The starting design is a 70-residue helical minibinder that lays three helices against bacterial small ribosomal subunit protein bS16. All structures and binding outcomes here are computed, and experiments might show something different.

Target: MVRLRLRRRGRAHHPFYDIVATDARTKRDGKFIERIGYYNPMTQPSTISVNHERAIYWLGVGAQMSDTVRNIFHYDGVLLRRALQRQGRSAEEIERLVEEHRQRVLARYWRNKEKRAARKQRAAQQTATTEEQPSDQA

Starting design: DPYENALAQADSAEELYSFLREVLEDAGDNREELEFALQMFRGFREADDGEYTEAIDEIIRETEERLAAQ

Predicted starting complex, target first:
Amino acid sequence: MVRLRLRRRGRAHHPFYDIVATDARTKRDGKFIERIGYYNPMTQPSTISVNHERAIYWLGVGAQMSDTVRNIFHYDGVLLRRALQRQGRSAEEIERLVEEHRQRVLARYWRNKEKRAARKQRAAQQTATTEEQPSDQA
Amino acid sequence: DPYENALAQADSAEELYSFLREVLEDAGDNREELEFALQMFRGFREADDGEYTEAIDEIIRETEERLAAQ
């Protein structure tokens, strides 16, 4: 019955999202049960802040994640932490493994950023070449 | 460019689409929220270099349909 999903906060030019636990039967713009974090997709890298203890509590009582919340929890290490806790790992080992995971996610973000920049460079050159020599249109 | 930052976060078209879909579903049938979402989707469309065109255009089309039904 409980869903974990994004709820828009802020106005105009600042798309900022709370991560909320809500009753699946309430209206989408209705009251939520708890704000457990926030997400700003527009920063570099995207800003993720999640209270892991509260997130894991809701998952433990059967809350369903939206696809985006699942991706966020994966990136921030919520899902990894939960799995390690269920395995009975020590808190020290859990914190180390979660931090290693978050570092790998960060490295992947910058790699993706570089790949997209390179791709845009090539596309811009190809578009300029096609525009200057419109043989494809003849 | 904030939209380019957000596009760079996605690992795939499916991941981007999931975010856009959630923004649309959060907006529901509320005109003001749908207009905000549409502005955001058009920002993504303008920044896109062709990689995510189909996903963004599909969401824009659905958003416009919801607005027209208001």

The binder's first helix lies between the target's Pro41–Ser46 loop and a basic helix bearing Lys113, Arg116 and Lys120. Its second helix sets Phe19 and Glu22 against target Leu6 and Thr68, and its third reaches target Arg8, Pro15 and Met42. Each round edits the best design so far, called the working design.

## Round 1: p.Glu22Tyr

Against the starting design, p.Glu22Tyr is predicted to bind far worse. Tyrosine keeps glutamate's hydrogen bond to the target's Leu6 backbone but loses those to Ser66 and Thr68, and binder Phe19 also loses contacts. The site appears to suit a carboxylate that can accept several bonds.

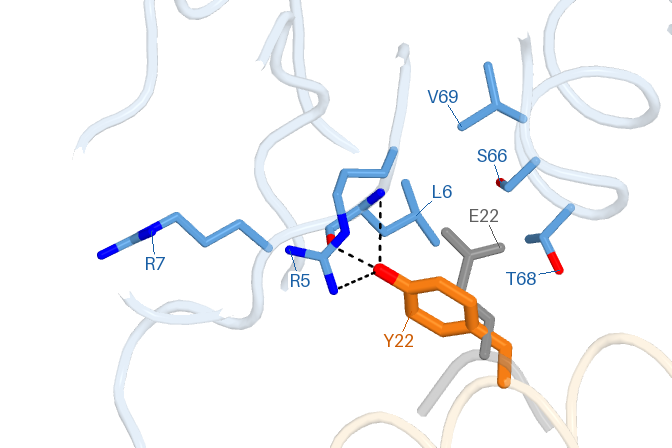
Edit p.Glu22Tyr near target Leu6, Ser66 and Thr68, with the old side chain gray, the new orange and target residues blue. In every panel, a dashed line is a polar contact in that particular model; the description keeps to bonds found in a majority of the models.

## Round 2: p.Ala8Ser and p.Phe36Ala

With p.Ala8Ser and p.Phe36Ala, modelled binding rises. In helix 1, serine keeps alanine's packing against target Tyr109 and Lys113, adding contact and a backbone hydrogen bond with Asn112. In helix 3, removing the ring gives up packing against target Arg8. Either edit could explain the gain, and both carry forward.

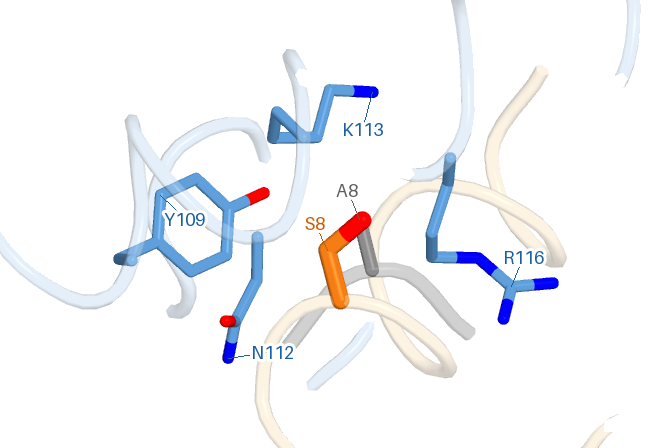
Edit p.Ala8Ser beside target Tyr109, Asn112 and Lys113.

## Round 3: p.Glu22Ile and p.Glu25His

The p.Glu22Ile and p.Glu25His variant is expected to bind far less tightly than the working design, and cannot be placed reliably. Binder Glu25 only grazes target Arg28, so the likelier cause is isoleucine's inability to replace the hydrogen bonds of binder Glu22.

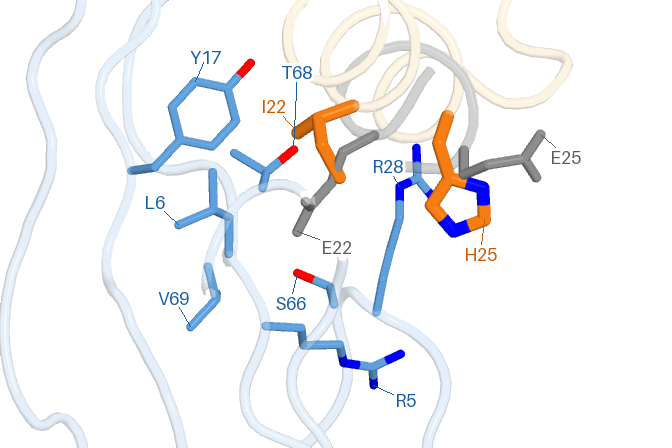
Edits p.Glu22Ile and p.Glu25His with target Leu6, Arg28, Ser66 and Thr68.

## Round 4: p.Met40Phe

Compared with the working design, p.Met40Phe has better predicted binding and is kept. Both side chains reach from helix 3 to target Pro15 and Met42. The rigid ring may fill this nonpolar patch better, although binder Phe44 loses its contact with target Met42.

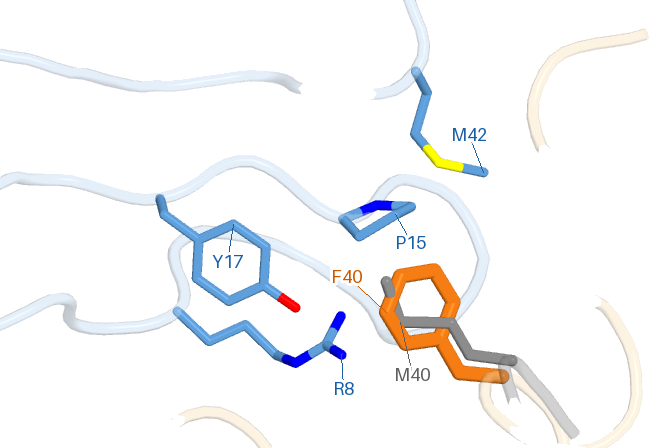
Edit p.Met40Phe beside target Pro15 and Met42.

## Round 5: p.Ala27Val and p.Glu33Asp

With p.Ala27Val and p.Glu33Asp, computed binding holds steady, and neither is kept. Valine loses alanine's faint contact with target Arg28. Aspartate forms a salt bridge to target Arg8, where the working design's glutamate has no stable contact. An extra ion pair need not improve an interface.

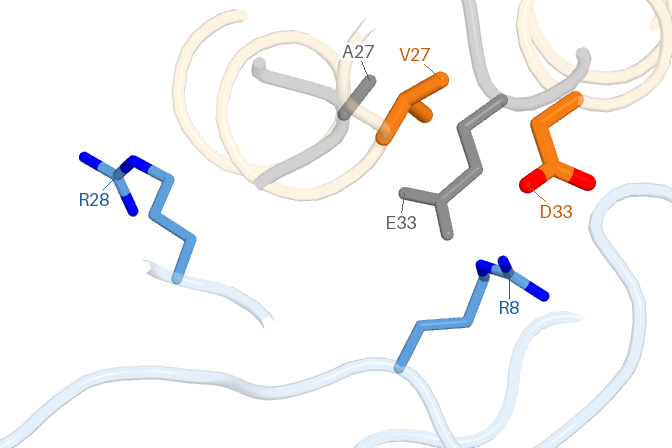
Edits p.Glu33Asp and p.Ala27Val with target Arg8 and Arg28.

## Round 6: p.Ser8Leu and p.Tyr52Glu

The p.Ser8Leu and p.Tyr52Glu variant is predicted to bind far less tightly, and its placement is uncertain. Leucine may crowd serine's space among target Tyr109, Asn112 and Lys113. Binder Tyr52 only brushes target Arg116, though its replacement could also contribute.

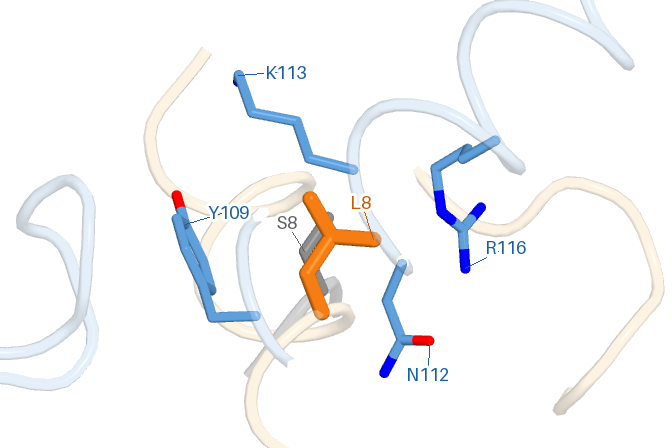
Edit p.Ser8Leu with target Tyr109, Asn112 and Lys113.

## Round 7: p.Asn5Lys and p.Phe40Gln

Against the working design, p.Asn5Lys with p.Phe40Gln has far worse modelled binding. Lysine trades asparagine's hydrogen bonds to the target's Met42 backbone and Lys113 for one to Gln44. Glutamine bonds to target Tyr17 but no longer covers Met42. Both edits withdraw from that methionine, which may explain the loss.

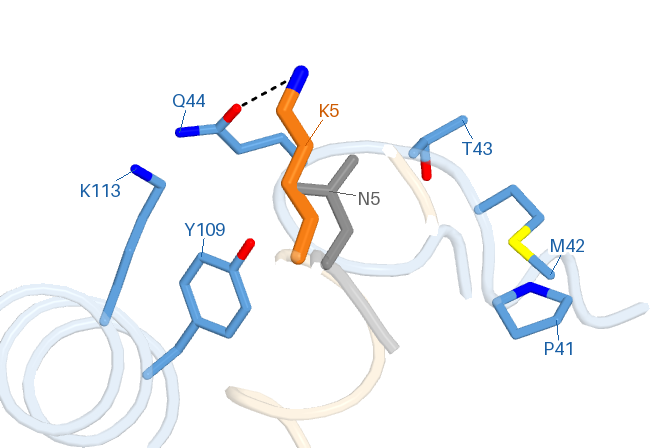
Edit p.Asn5Lys near target Met42, Gln44 and Lys113.

## Round 8: p.Glu4Asp and p.Asp11Asn

With p.Glu4Asp and p.Asp11Asn, predicted binding rises, and both join the working design. Where glutamate pairs only with target Arg116, the shorter aspartate also pairs with Lys113 and Lys120. In the loop after helix 1, asparagine exchanges a salt bridge to target Arg108 for hydrogen bonds to Tyr75 and Asn112. Both plausibly help, but their effects cannot be separated.

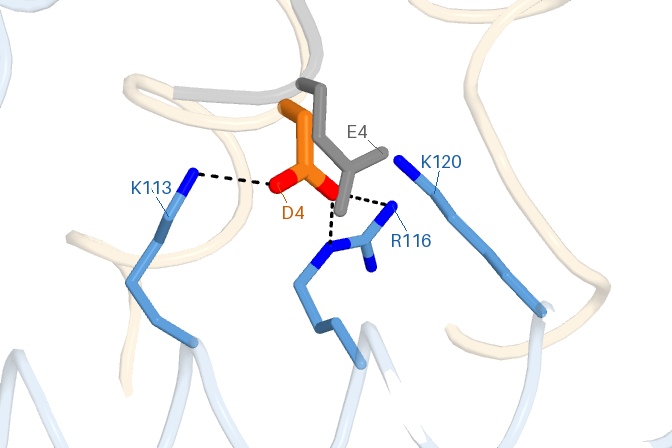
Edit p.Glu4Asp beside target Lys113, Arg116 and Lys120.

## Round 9: p.Val23Phe and p.Asp49Tyr

The p.Val23Phe and p.Asp49Tyr variant is expected to bind far less tightly. Phenylalanine leaves valine's partner, target Tyr17, for Arg8 and Ala12. Tyrosine still touches target Arg119 but forfeits aspartate's salt bridges to it and Arg116. Added bulk and lost charge may both matter.

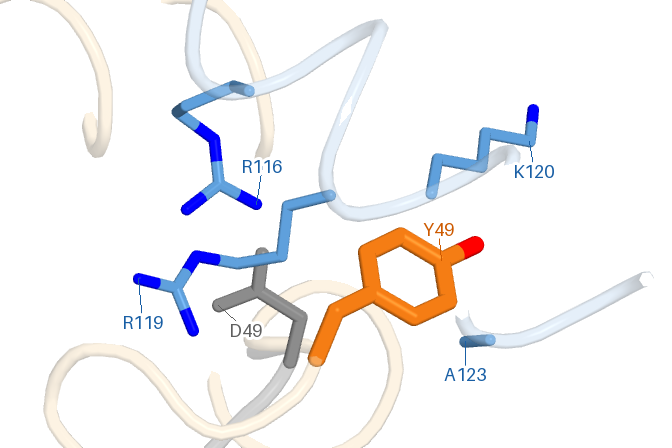
Edit p.Asp49Tyr near target Arg116, Arg119 and Lys120.

## Round 10: p.Leu7Asp and p.Glu22Met

Compared with the working design, p.Leu7Asp with p.Glu22Met has far worse computed binding and no dependable placement. Aspartate may not reproduce leucine's packing against target Arg116, while methionine lacks the carboxylate that bonds to target Ser66 and Thr68.

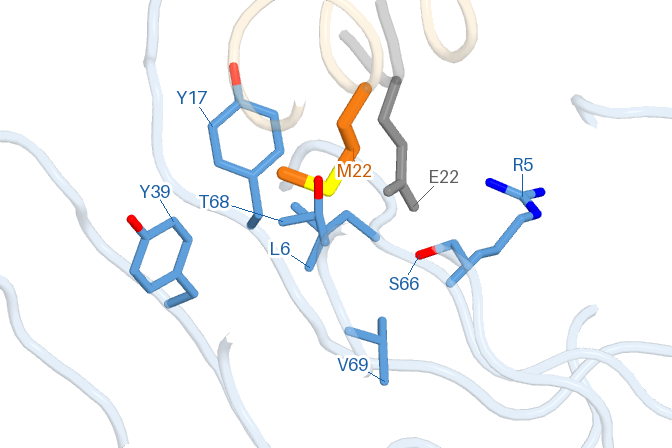
Edit p.Glu22Met, overlaid on the earlier pose, with target Leu6, Ser66 and Thr68.

## Round 11: p.Leu7Glu and p.Glu15Ala

With p.Leu7Glu and p.Glu15Ala, modelled binding drops sharply and the binder sits differently. Despite its complementary charge, the new glutamate loses leucine's contact with target Arg116. Alanine gives up helix 2 contacts with target Asn71 and Tyr75, merely grazing Met42. Either loss could unseat the binder.

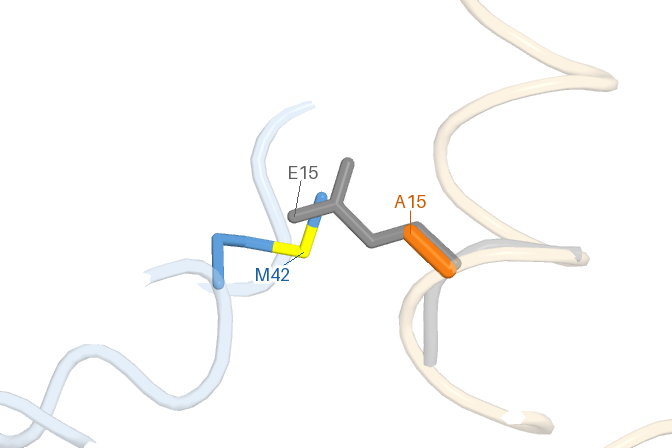
Edit p.Glu15Ala near target Met42, with the old binder overlaid on the new pose.

## Round 12: p.Ala6Glu

The p.Ala6Glu variant is predicted to bind far less tightly. Alanine nestles against target Pro41, with a hydrogen bond joining their backbones. Glutamate finds no lasting contact and the pose changes, suggesting that this close approach cannot accommodate a long, charged side chain.

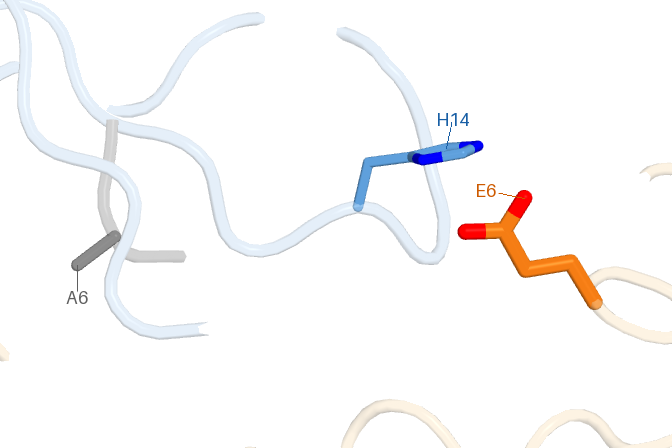
Edit p.Ala6Glu near target His14, with the old binder overlaid on the new pose.

## Round 13: p.Asn11Lys and p.Gly28Tyr

Against the working design, p.Asn11Lys with p.Gly28Tyr has worse predicted binding. Lysine loses asparagine's hydrogen bonds to target Tyr75 and Asn112 and brings positive charge near Arg108. This seems the likelier cause, since tyrosine, like glycine, only skims target Arg28.

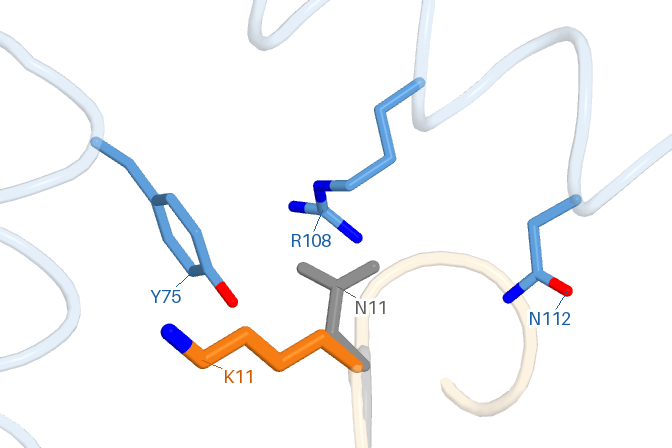
Edit p.Asn11Lys near target Tyr75, Arg108 and Asn112.

## Round 14: p.Phe19Val

With p.Phe19Val, computed binding falls steeply. The ring spans target Leu6, Tyr17, Tyr39, Pro41 and Thr68, whereas valine reaches only Pro41, in an altered pose. A large side chain in this mostly hydrophobic pocket probably anchors helix 2.

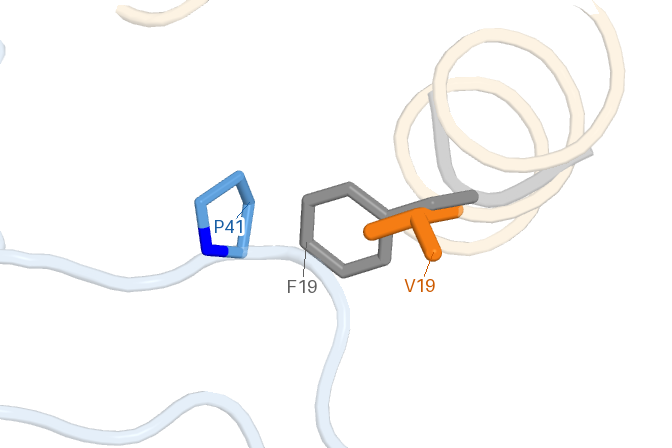
Edit p.Phe19Val near target Pro41, with the old binder overlaid on the new pose.

## Round 15: p.Leu7Tyr and p.Ser8Arg

The p.Leu7Tyr and p.Ser8Arg variant is expected to bind far less tightly, and no reliable arrangement emerges. Leucine and serine lie against the target's basic helix, at Arg116 and Lys113 respectively, so crowding and charge repulsion are plausible causes.

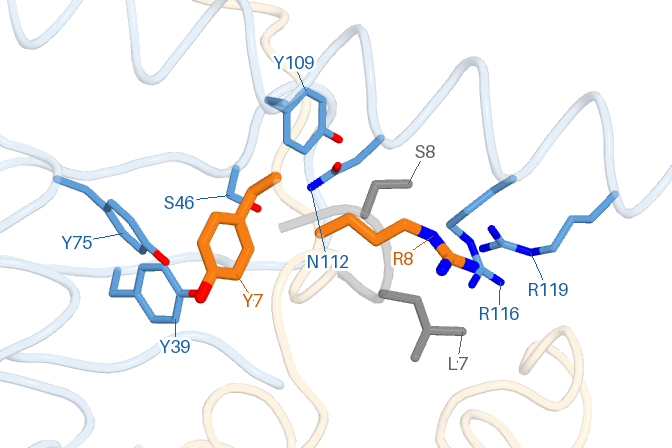
Edits p.Ser8Arg and p.Leu7Tyr, overlaid on the earlier pose, with target Tyr109, Asn112 and Arg116.

## Round 16: p.Asn5Ser and p.Gly28Glu

Compared with the working design, p.Asn5Ser with p.Gly28Glu has about equivalent modelled binding and is not kept. Serine loses asparagine's bonds to target Met42 and Lys113 but bonds to the Thr43 backbone and Tyr109. Glutamate turns glycine's faint touch on target Arg28 into packing and a hydrogen bond. The edits may be neutral or may offset each other.

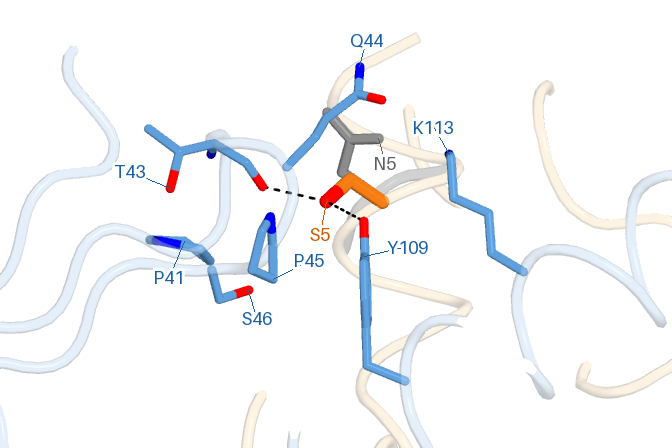
Edit p.Asn5Ser beside target Thr43, Gln44 and Tyr109.

## Round 17: p.Glu25Arg and p.Asp29Leu

With p.Glu25Arg and p.Asp29Leu, predicted binding drops sharply and the placement becomes uncertain. Binder Glu25 makes a backbone hydrogen bond to target Arg28, which binder Asp29 scarcely reaches. These modest contacts hardly explain the loss, though removing two acids near a basic target may contribute.

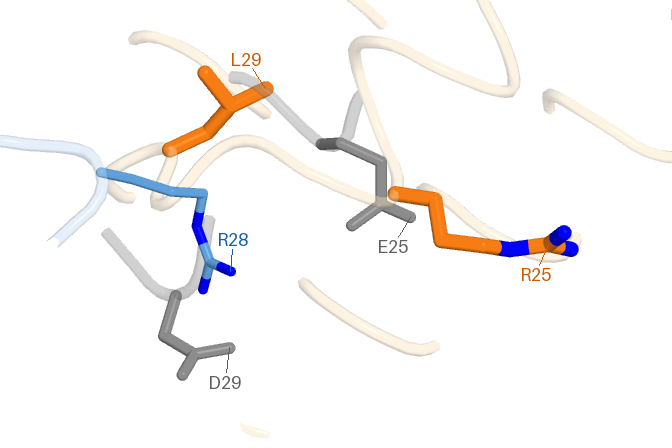
Edits p.Asp29Leu and p.Glu25Arg, overlaid on the earlier pose, with target Arg28.

## Round 18: p.Asn5Glu

The p.Asn5Glu variant is expected to bind far less tightly. Glutamate gains a salt bridge to target Lys113 but loses asparagine's contacts with Met42 and Thr43. Binder Asp4 loses its own bridge to that lysine, and binder Ala6 its backbone bond to target Pro41. The new ion pair apparently disrupts a more valuable network.

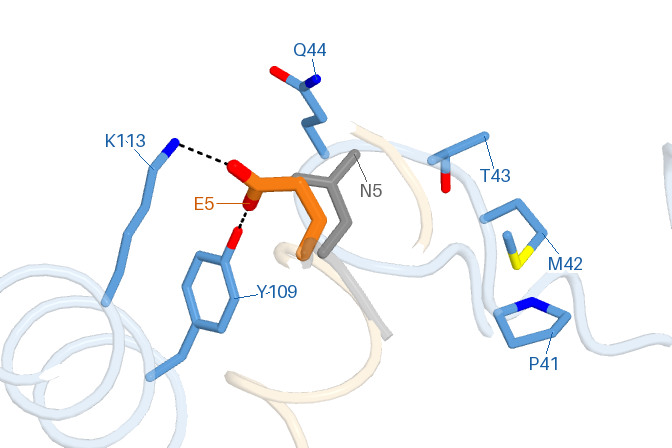
Edit p.Asn5Glu near target Met42, Thr43 and Lys113.

## The final design

The best design comes from round 8 and carries p.Glu4Asp, p.Ala8Ser, p.Asp11Asn, p.Phe36Ala and p.Met40Phe. It is predicted to bind far better than the start, through a confidently modelled interface.

Final design: DPYDNALSQANSAEELYSFLREVLEDAGDNREELEAALQFFRGFREADDGEYTEAIDEIIRETEERLAAQ

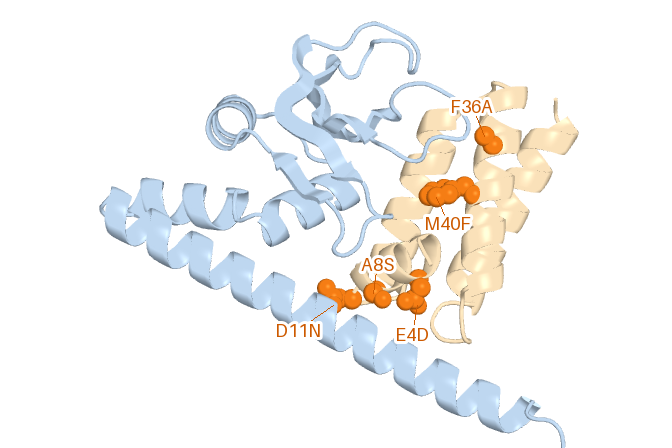
The final complex, with the target pale blue, the binder pale orange and the changed side chains as orange spheres.

On helix 2, the predictions favor a large hydrophobic residue at binder position 19 and a glutamate at 22 that bonds to target Leu6, Ser66 and Thr68. On helix 3, they prefer phenylalanine at 40, against target Pro15 and Met42. Helix 1 appears to need a compact, neutral hydrogen bonder at 5 and small residues at 6 and 8.

Less certainly, since the evidence comes from paired edits, they favor aspartate at binder positions 4 and 49 and leucine at 7 along the target's basic helix, with asparagine at 11 and glutamate at 15 facing target Tyr75. They argue against crowding helix 1, placing positive charge beside the target's basic residues, and trading a hydrogen-bond network for a single salt bridge.